Researcher: The target is a TonB C-terminal domain-containing protein from Pseudomonadota: MLTALLAAVLIQTAPAPSPPPVVWAEPPRVETPPKALEAGASGSVVLRCVFMENGAATNCVVVSETPAGMGFGREAIRGVRTARAQPGQTGPREVRLNFSTR

The starting antibody Fv, numbered sequentially along each chain, is: VH: QVQLVQSGAEVKKPGASVKVSCKGSGYTFADHGIHWVRQAPGQRLEWIGEIYPGFGQIKYNQKFKGRVTLTVDISASTAYMELSSLRSEDTAVYYCARTDESEDGFPGIAIWGQGTLVTVSS VL: DVVMTQSPLSLPVTPGEPASISCRSSQSLLFRDDDNYLNWYLQKPGQSPQLLIYGASNRASGVPDRFSGSGSGTDFTLKISRVEAEDVGVYYCMQDLYIQDTFGQGTKVEIK

Co-folded model of the target and the binder:
């Protein structure tokens, strides 16, 4: 039992193929949140969304957010509501949104 | 899983300093800001300040300007709040806290330490 | 400075009855005509604060559905549809749109 658990921990599975980055027809519209502006902070958010045939991003969740707690994740969720991917990019995708202090 | 564990109660005399520790576990410490909040007996919660370990950003409530210092030790996953020139009015429970961002991206302070009672008396 | 004002400050309740707590902010907490950055906390006697509601209306994980939040901009309400004995404590609203997070005065809910 212990040896079987150790063997399972040491076995690495091959990484799943990554889909290519989303190419936008209409890019996300984001604005630096007030907390981040006051702090002079830039940020990065990764969302996981399900893309529809019409290019809309649905069921988006925040996968990671750096730094956390400044509202970047919420602004990313809001910003993709009007975004549209180019045709042929349906299904689950991760997308990265970057926020600059400028 | 995500936890903030604070140092134990302190009894101090007026004019002294106190340093309260807050150890984070179950997450990547540098990725989240640490907030400090206090509550005097029978009083409202009062925000002291915040520190973002990965960015080095520090913000203080102006009420405490010059008396409070927030620091972190990233390698120890520990935040510190030091309050100097203690007065009897500084008797309070001191909390550290961090955000627990929802999947829909809202920042929300949801993870609180257990609190550290600091008593200032002669 | 964003000032958060709660009413009432004391709320004696009978178990099984509804309760309602009001919170007003001195500045709008509505960002980009979309999201409100208003939180509600319960602090039970002897405990750390516990997040109940975030984003004005979203229940935190594990919070019973008898708690609901509503409102927008400067005026917000927390409702408890049927108060239970375990709901006693002090309720705080708090804004996290701006850096200097600010709490309301608290509303003490107690069994009458």
């Amino acid at each position: 039992m212990l040896t079987a658990l150790l063997a399972a921990v040491l076995i690495q599975t091959a990484p799943a193929p990554s889909p290519p980055p989303v190419v936008w027809a209409e890019p996300p519209r984001v604005e630096t949140p007030p907390k981040a502006l006051e702090a002079g902070a830039s940020g990065s958010v990764v969302l996981r969304c399900v893309f529809m045939e019409n290019g809309a991003a649905t069921n988006c969740v925040v996968v990671s957010e750096t730094p956390a707690g400044m509202g970047f994740g919420r602004e990313a969720i809001r910003g993709v509501r009007t975004a549209r991917a180019q045709p042929g990019q349906t299904g689950p995708r991760e997308v990265r949104l970057n926020f600059s202090t400028r | 899983q995500v936890q903030l564990v604070q140092s134990g109660a302190e009894v101090k005399k007026p004019g002294a300093s106190v340093k309260v520790s807050c150890k984070g576990s179950g997450y990547t410490f540098a990725d989240h800001g640490i907030h400090w909040v206090r509550q005097a007996p029978g009083q409202r919660l009062e925000w002291i300040g915040e520190i973002y370990p990965g960015f080095g950003q520090i913000k203080y409530n102006q009420k405490f300007k010059g008396r409070v210092t927030l620091t972190v030790d990233i390698s120890a996953s520990t935040a510190y709040m030091e309050l100097s020139s203690l007065r009897s009015e500084d008797t309070a429970v001191y909390y550290c806290a961090r955000t627990d961002e929802s999947e829909d991206g809202f920042p929300g302070i949801a993870i609180w330490g257990q609190g550290t009672l600091v008593t200032v008396s002669s | 400075d964003v000032v958060m004002t709660q009413s009432p400050l004391s709320l004696p309740v009978t178990p099984g009855e509804p309760a309602s707590i009001s919170c007003r902010s001195s500045q709008s907490l509505l960002f980009r005509d979309d999201d409100n950055y208003l939180n509600w906390y319960l602090q039970k006697p002897g405990q750390s604060p516990q997040l109940l509601i975030y984003g004005a209306s979203n229940r935190a994980s594990g919070v019973p559905d008898r708690f609901s939040g509503s409102g927008s901009g400067t005026d917000f309400t927390l409702k408890i549809s049927r108060v239970e004995a375990e709901d006693v404590g002090v309720y705080y609203c708090m804004q996290d749109l701006y850096i200097q997070d600010t709490f309301g005065q608290g509303t003490k809910v107690e069994i009458k």

Modeller: All the structures and shifts in binding here are computed predictions, not measurements.

Researcher: Should I expect VH E103D with VL L97Y/Y98A to boost binding?

Modeller: No, expect no real change, so the start remains our reference. In CDR-H3, Asp103 keeps the backbone hydrogen bond to target Val62 but loses contact with Val61. In CDR-L3, Tyr97 still rests on target Pro34 and adds a backbone bond to Lys35, while VL Ala98 gives up its predecessor's contact with that proline. Gains and losses may cancel, but this step cannot separate them.

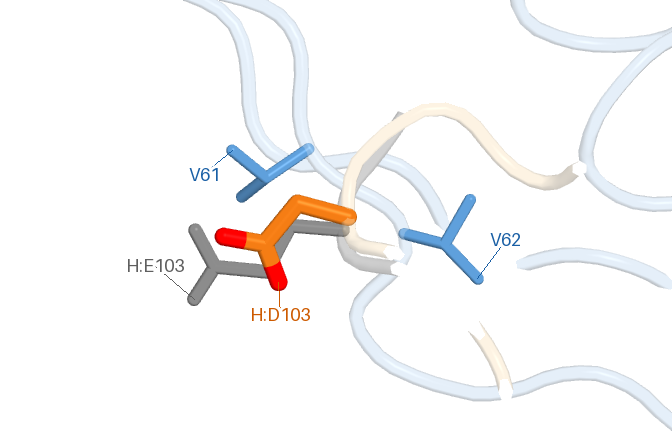
VH E103D is shown with the old side chain in gray, the new one in orange, and target Val61 and Val62 in blue. Only one of the repeated predictions is pictured each time, with dashes for its possible hydrogen bonds; the text counts only contacts that most of the models share.

Researcher: Could you tell me whether VL D96E improves the predicted affinity?

Modeller: No, predicted affinity is steady, and Asp96 stays. This CDR-L3 residue only grazes target Lys35, and glutamate does the same despite its longer reach.

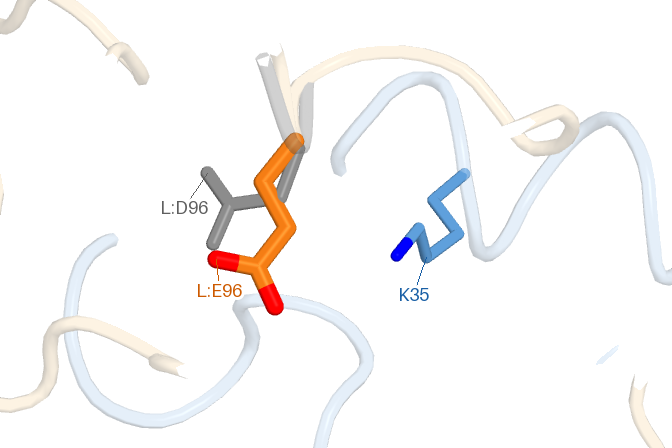
VL D96E is shown beside target Lys35.

Researcher: Does VH D31E weaken or strengthen modelled binding?

Modeller: Neither; modelled binding is steady, and the reference stands. Both residues at this CDR-H1 position hydrogen-bond to target Ala68, backbone to backbone, which probably explains why side-chain length matters little.

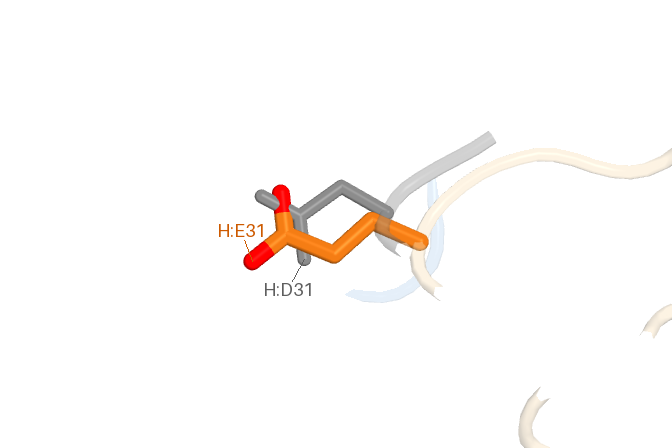
VH D31E is shown with no target residue near enough to draw.

Researcher: Should I expect a boost from VL Y37T?

Modeller: No, expect a decline, so Tyr37 stays. Its ring in CDR-L1 lies against target Arg74, which the short threonine hardly reaches. That arginine also loses its contact with VH Phe106 and its hydrogen bond to the VH Asp104 backbone. I infer that the tyrosine helps hold it where both chains can engage it.

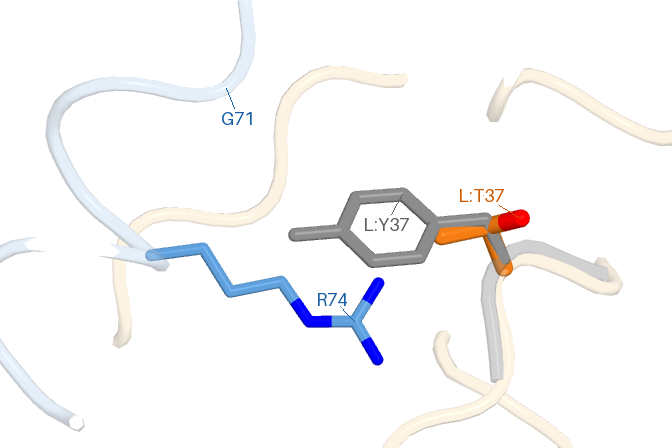
VL Y37T is shown with target Gly71 and Arg74.

Researcher: Does VH F106W with VL F31S/R32E improve the computed affinity?

Modeller: No, computed affinity drops sharply, and none is kept. In the reference, Phe106 of CDR-H3 touches target Arg74. In CDR-L1, Phe31 covers target Pro33 and Pro34, and VL Arg32 forms a salt bridge with target Glu31. The variant cannot be placed reliably on the target, so its contacts are unknown. Removing a ring, reversing a charge and enlarging another ring could each hurt, but none can be singled out.

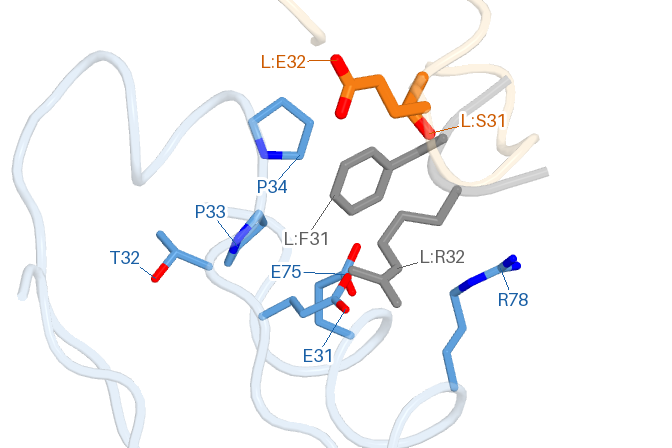
VL F31S/R32E is shown with target Glu31, Thr32, Pro33, Pro34, Glu75 and Arg78.

Researcher: Is VL I99Q predicted to weaken or strengthen binding?

Modeller: Neither; the prediction is steady, and Ile99 remains. From CDR-L3 it touches target Lys35, Glu38 and Ala39, and its backbone hydrogen-bonds to Glu38. Glutamine loses that bond and the alanine contact but still lies along the two charged residues, which appears to be enough.

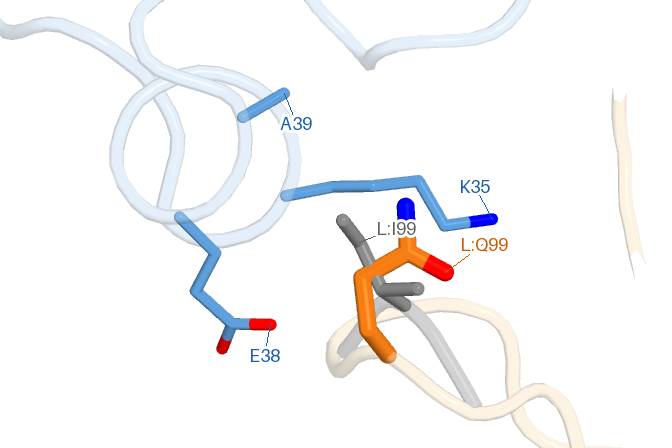
VL I99Q is shown with target Lys35, Glu38 and Ala39.

Researcher: Should I expect VH P107L to boost binding?

Modeller: No, expect about the same, so the reference holds. Pro107 in CDR-H3 sits against target loop residues Gly69 and Gly71, and leucine also reaches Met70. VH Tyr52 and Phe55 gain contacts with that loop, but VH Asp31 and His32 let go of target Ala68, and VH Asp104 loses its bond to target Arg74. It looks like an even trade.

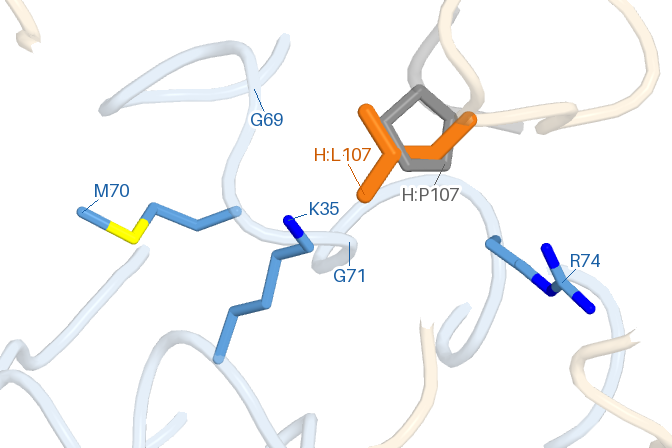
VH P107L is shown with target Lys35, Gly69, Met70, Gly71 and Arg74.

Researcher: Can you tell me whether VH E103S improves the predicted affinity?

Modeller: No, predicted affinity holds level, and Glu103 stays. Serine preserves both the contact with target Val61 and the main-chain hydrogen bond to Val62. As that bond also survives with aspartate, this CDR-H3 position seems to work mainly through its backbone.

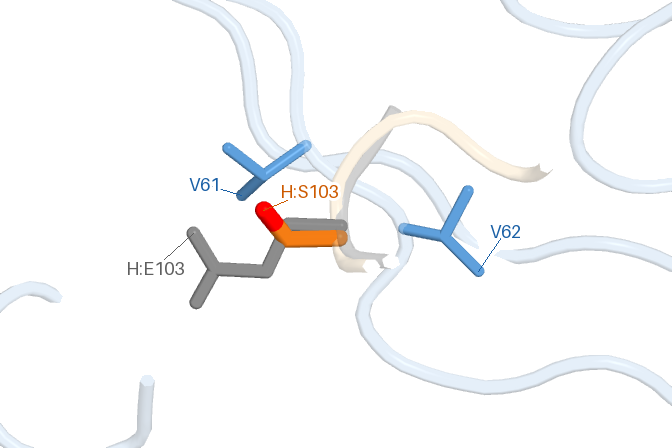
VH E103S is shown beside target Val61 and Val62.

Researcher: Does VL L97Y alone weaken or strengthen modelled binding?

Modeller: It strengthens modelled binding and becomes the reference. Like leucine, Tyr97 rests on target Pro34, which now gains contact with VL Tyr37 and loses it with VL Tyr98. An aromatic face suits a proline ring, so the fit may be better. The same change brings no net gain in the first step, suggesting that its companions there offset it.

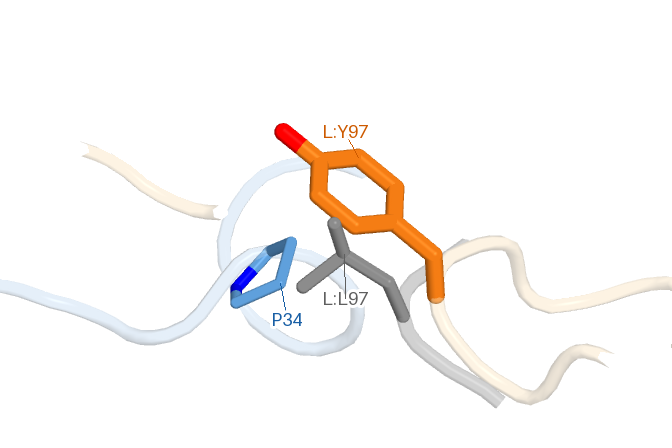
VL L97Y is shown beside target Pro34.

Researcher: Should I expect VL Y97D to boost binding?

Modeller: No, expect a steep decline; Tyr97 is retained. Whereas tyrosine meets target Pro34, the aspartate variant has no dependable bound arrangement to inspect. Since leucine and tyrosine both serve here, the proline probably needs a sizeable nonpolar surface, which a small charged group cannot offer.

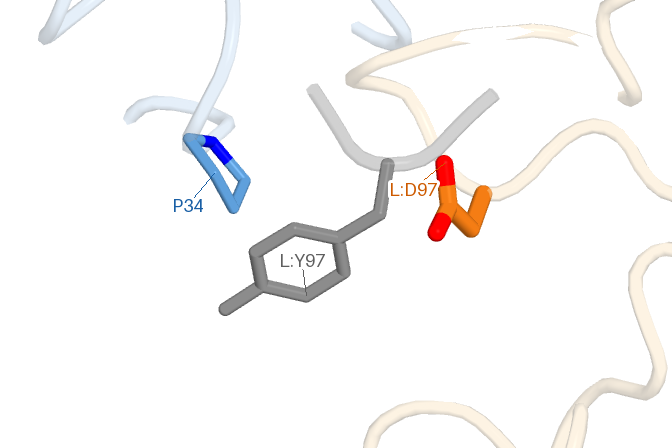
VL Y97D is shown beside target Pro34.

Researcher: Does VH G105Y improve the computed affinity?

Modeller: Yes, computed affinity improves, and the change joins the reference. Gly105 in CDR-H3 offers just a backbone hydrogen bond to target Arg74. Tyrosine instead lies against target Val62, Gly73 and Arg74 and hydrogen-bonds to Glu65. The ring plausibly fills space that glycine leaves empty. Other contacts shift too, with VH Tyr52 moving from target Met70 to Ala68 and Gly69.

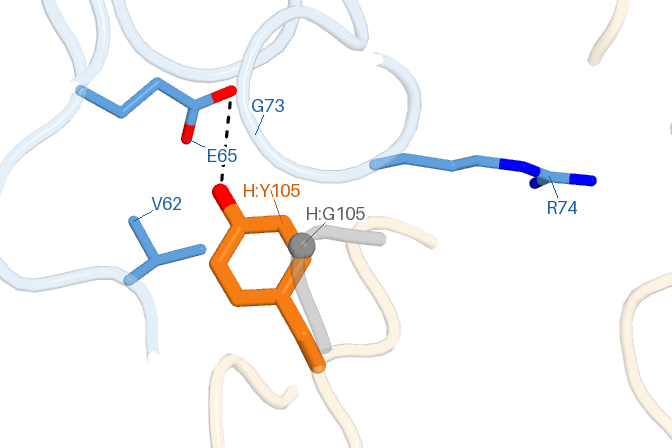
VH G105Y is shown with target Val62, Glu65, Gly73 and Arg74.

Researcher: Is VH P107E predicted to weaken or strengthen binding?

Modeller: It is predicted to strengthen it, and is carried forward. In the current reference, Pro107 touches target Arg74. Glutamate instead hydrogen-bonds to the backbone of target Gly69, although it sits near the like charge of target Glu65. VH Asp104 also gains a salt bridge to target Arg81, and VH Gln57 a bond to the target Ala68 backbone. These polar gains may outweigh the repulsion. Leucine's side chain cannot form such a bond, though that earlier step has a different reference.

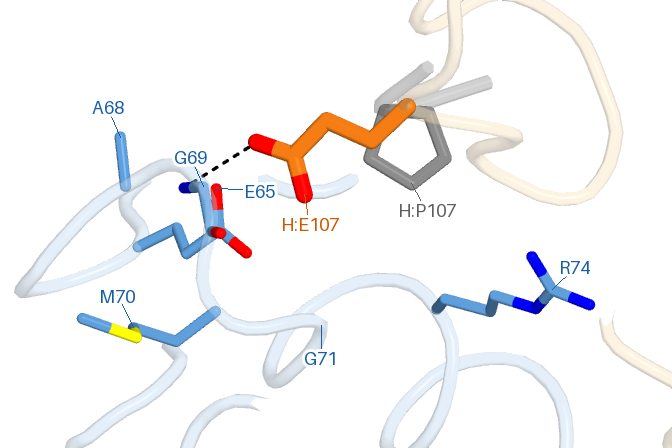
VH P107E is shown with target Glu65, Ala68, Gly69, Met70, Gly71 and Arg74.

Researcher: Should I expect a boost from VL F31Y?

Modeller: No, expect a large decline, so Phe31 stays. Its ring in CDR-L1 nestles among target Glu31, Thr32, Pro33, Pro34 and Glu75. Tyrosine keeps the prolines and hydrogen-bonds to the threonine's backbone, but no longer lies against the glutamates. Meanwhile VH Tyr105 leaves target Val62 and Glu65 for Arg81. Accommodating the hydroxyl may shift the wider interface at a cost the new bond cannot repay.

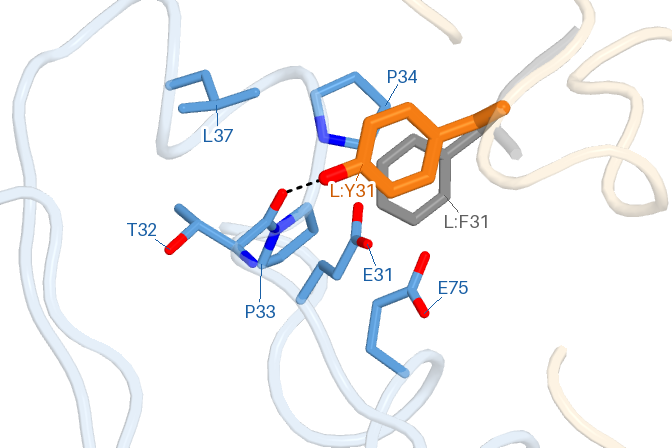
VL F31Y is shown with target Glu31, Thr32, Pro33, Pro34, Leu37 and Glu75.

Researcher: Could you tell me whether VL D101N improves the predicted affinity?

Modeller: No, predicted affinity is steady, and the reference is unchanged. Asp101 in CDR-L3 forms a salt bridge with target Lys35, which neutral asparagine merely brushes. The contacts do not explain why losing the bridge costs so little.

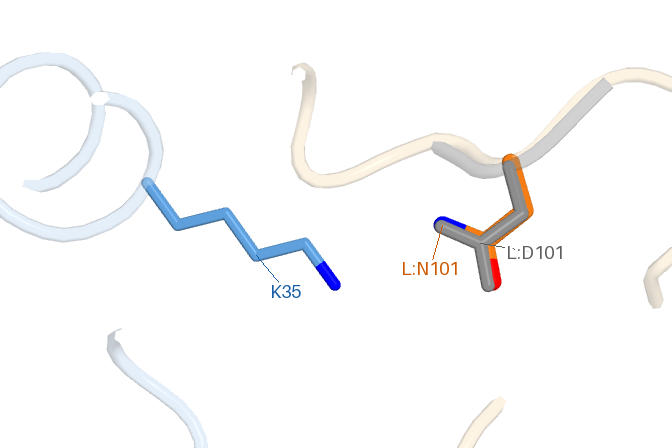
VL D101N is shown beside target Lys35.

Researcher: Does VH F55D/S102G with VL Y98L weaken or strengthen modelled binding?

Modeller: It strengthens modelled binding, and all three enter the reference. In CDR-H2, Phe55 leans on target Ala68, whereas aspartate hydrogen-bonds to its backbone. Nearby VH Gln57 gives up its own bond there and meets target Pro67, while VL Arg32 gains contact with target Glu75. VH position 102 has no lasting target contact as serine or glycine, and VL Leu98 touches target Glu38 just as tyrosine does. A polar partner may suit the target loop's backbone, but the gain belongs to the set.

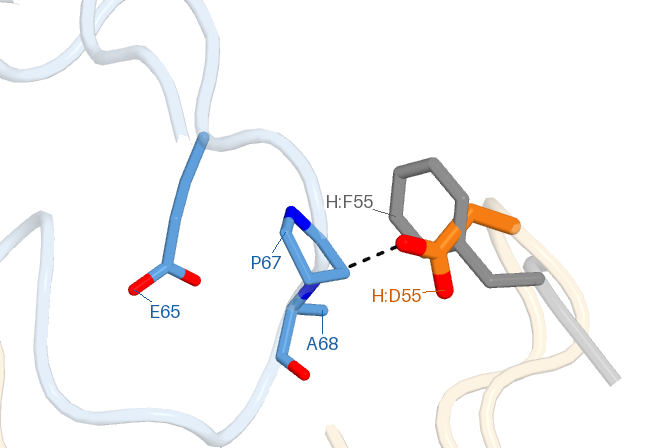
VH F55D is shown with target Glu65, Pro67 and Ala68.

Researcher: Which design ranks best overall?

Modeller: The one carrying VH F55D/S102G/G105Y/P107E and VL L97Y/Y98L. It is predicted to bind far better than the start, with a confidently modelled interface. Its sequence is: VH: QVQLVQSGAEVKKPGASVKVSCKGSGYTFADHGIHWVRQAPGQRLEWIGEIYPGDGQIKYNQKFKGRVTLTVDISASTAYMELSSLRSEDTAVYYCARTDEGEDYFEGIAIWGQGTLVTVSS VL: DVVMTQSPLSLPVTPGEPASISCRSSQSLLFRDDDNYLNWYLQKPGQSPQLLIYGASNRASGVPDRFSGSGSGTDFTLKISRVEAEDVGVYYCMQDYLIQDTFGQGTKVEIK

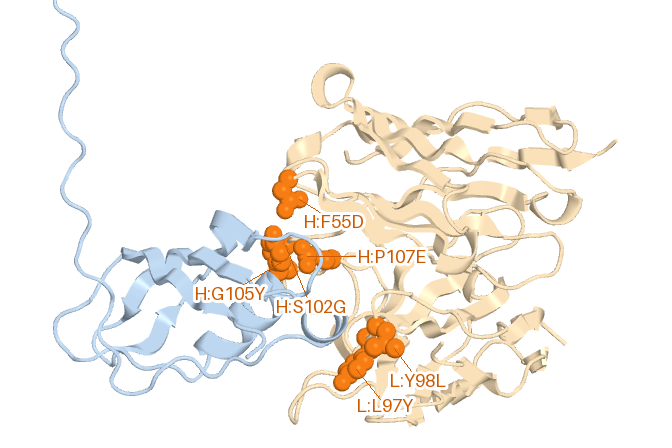
The whole final complex is shown with the target in pale blue, the binder in pale orange, and side chains that differ from the start as orange spheres.

Researcher: What does this target want from a binder?

Modeller: The predictions favor aromatic rings around target Pro34: phenylalanine at VL 31 and tyrosines at VL 97 and VL 37, the last also meeting target Arg74. In CDR-H3, they favor tyrosine at VH 105, against target Val62, Glu65 and Gly73, and glutamate at VH 107, bonding to the target Gly69 backbone. VH Asp55 bonds to the same loop, though it is favored only as part of a group.

Salt bridges surround these contacts in the final model. VL Asp34, VL Asp35 and VH Asp104 engage the target helix bearing Arg74, Arg78 and Arg81, and VL Arg32 pairs with target Glu75, but no step isolates their value. The predictions tolerate the changes tried at VH 31 and 103 and at VL 96, 99 and 101. They disfavor threonine at VL 37, aspartate at VL 97, the combination of VH F106W with VL F31S/R32E, and even one added hydroxyl on VL Phe31.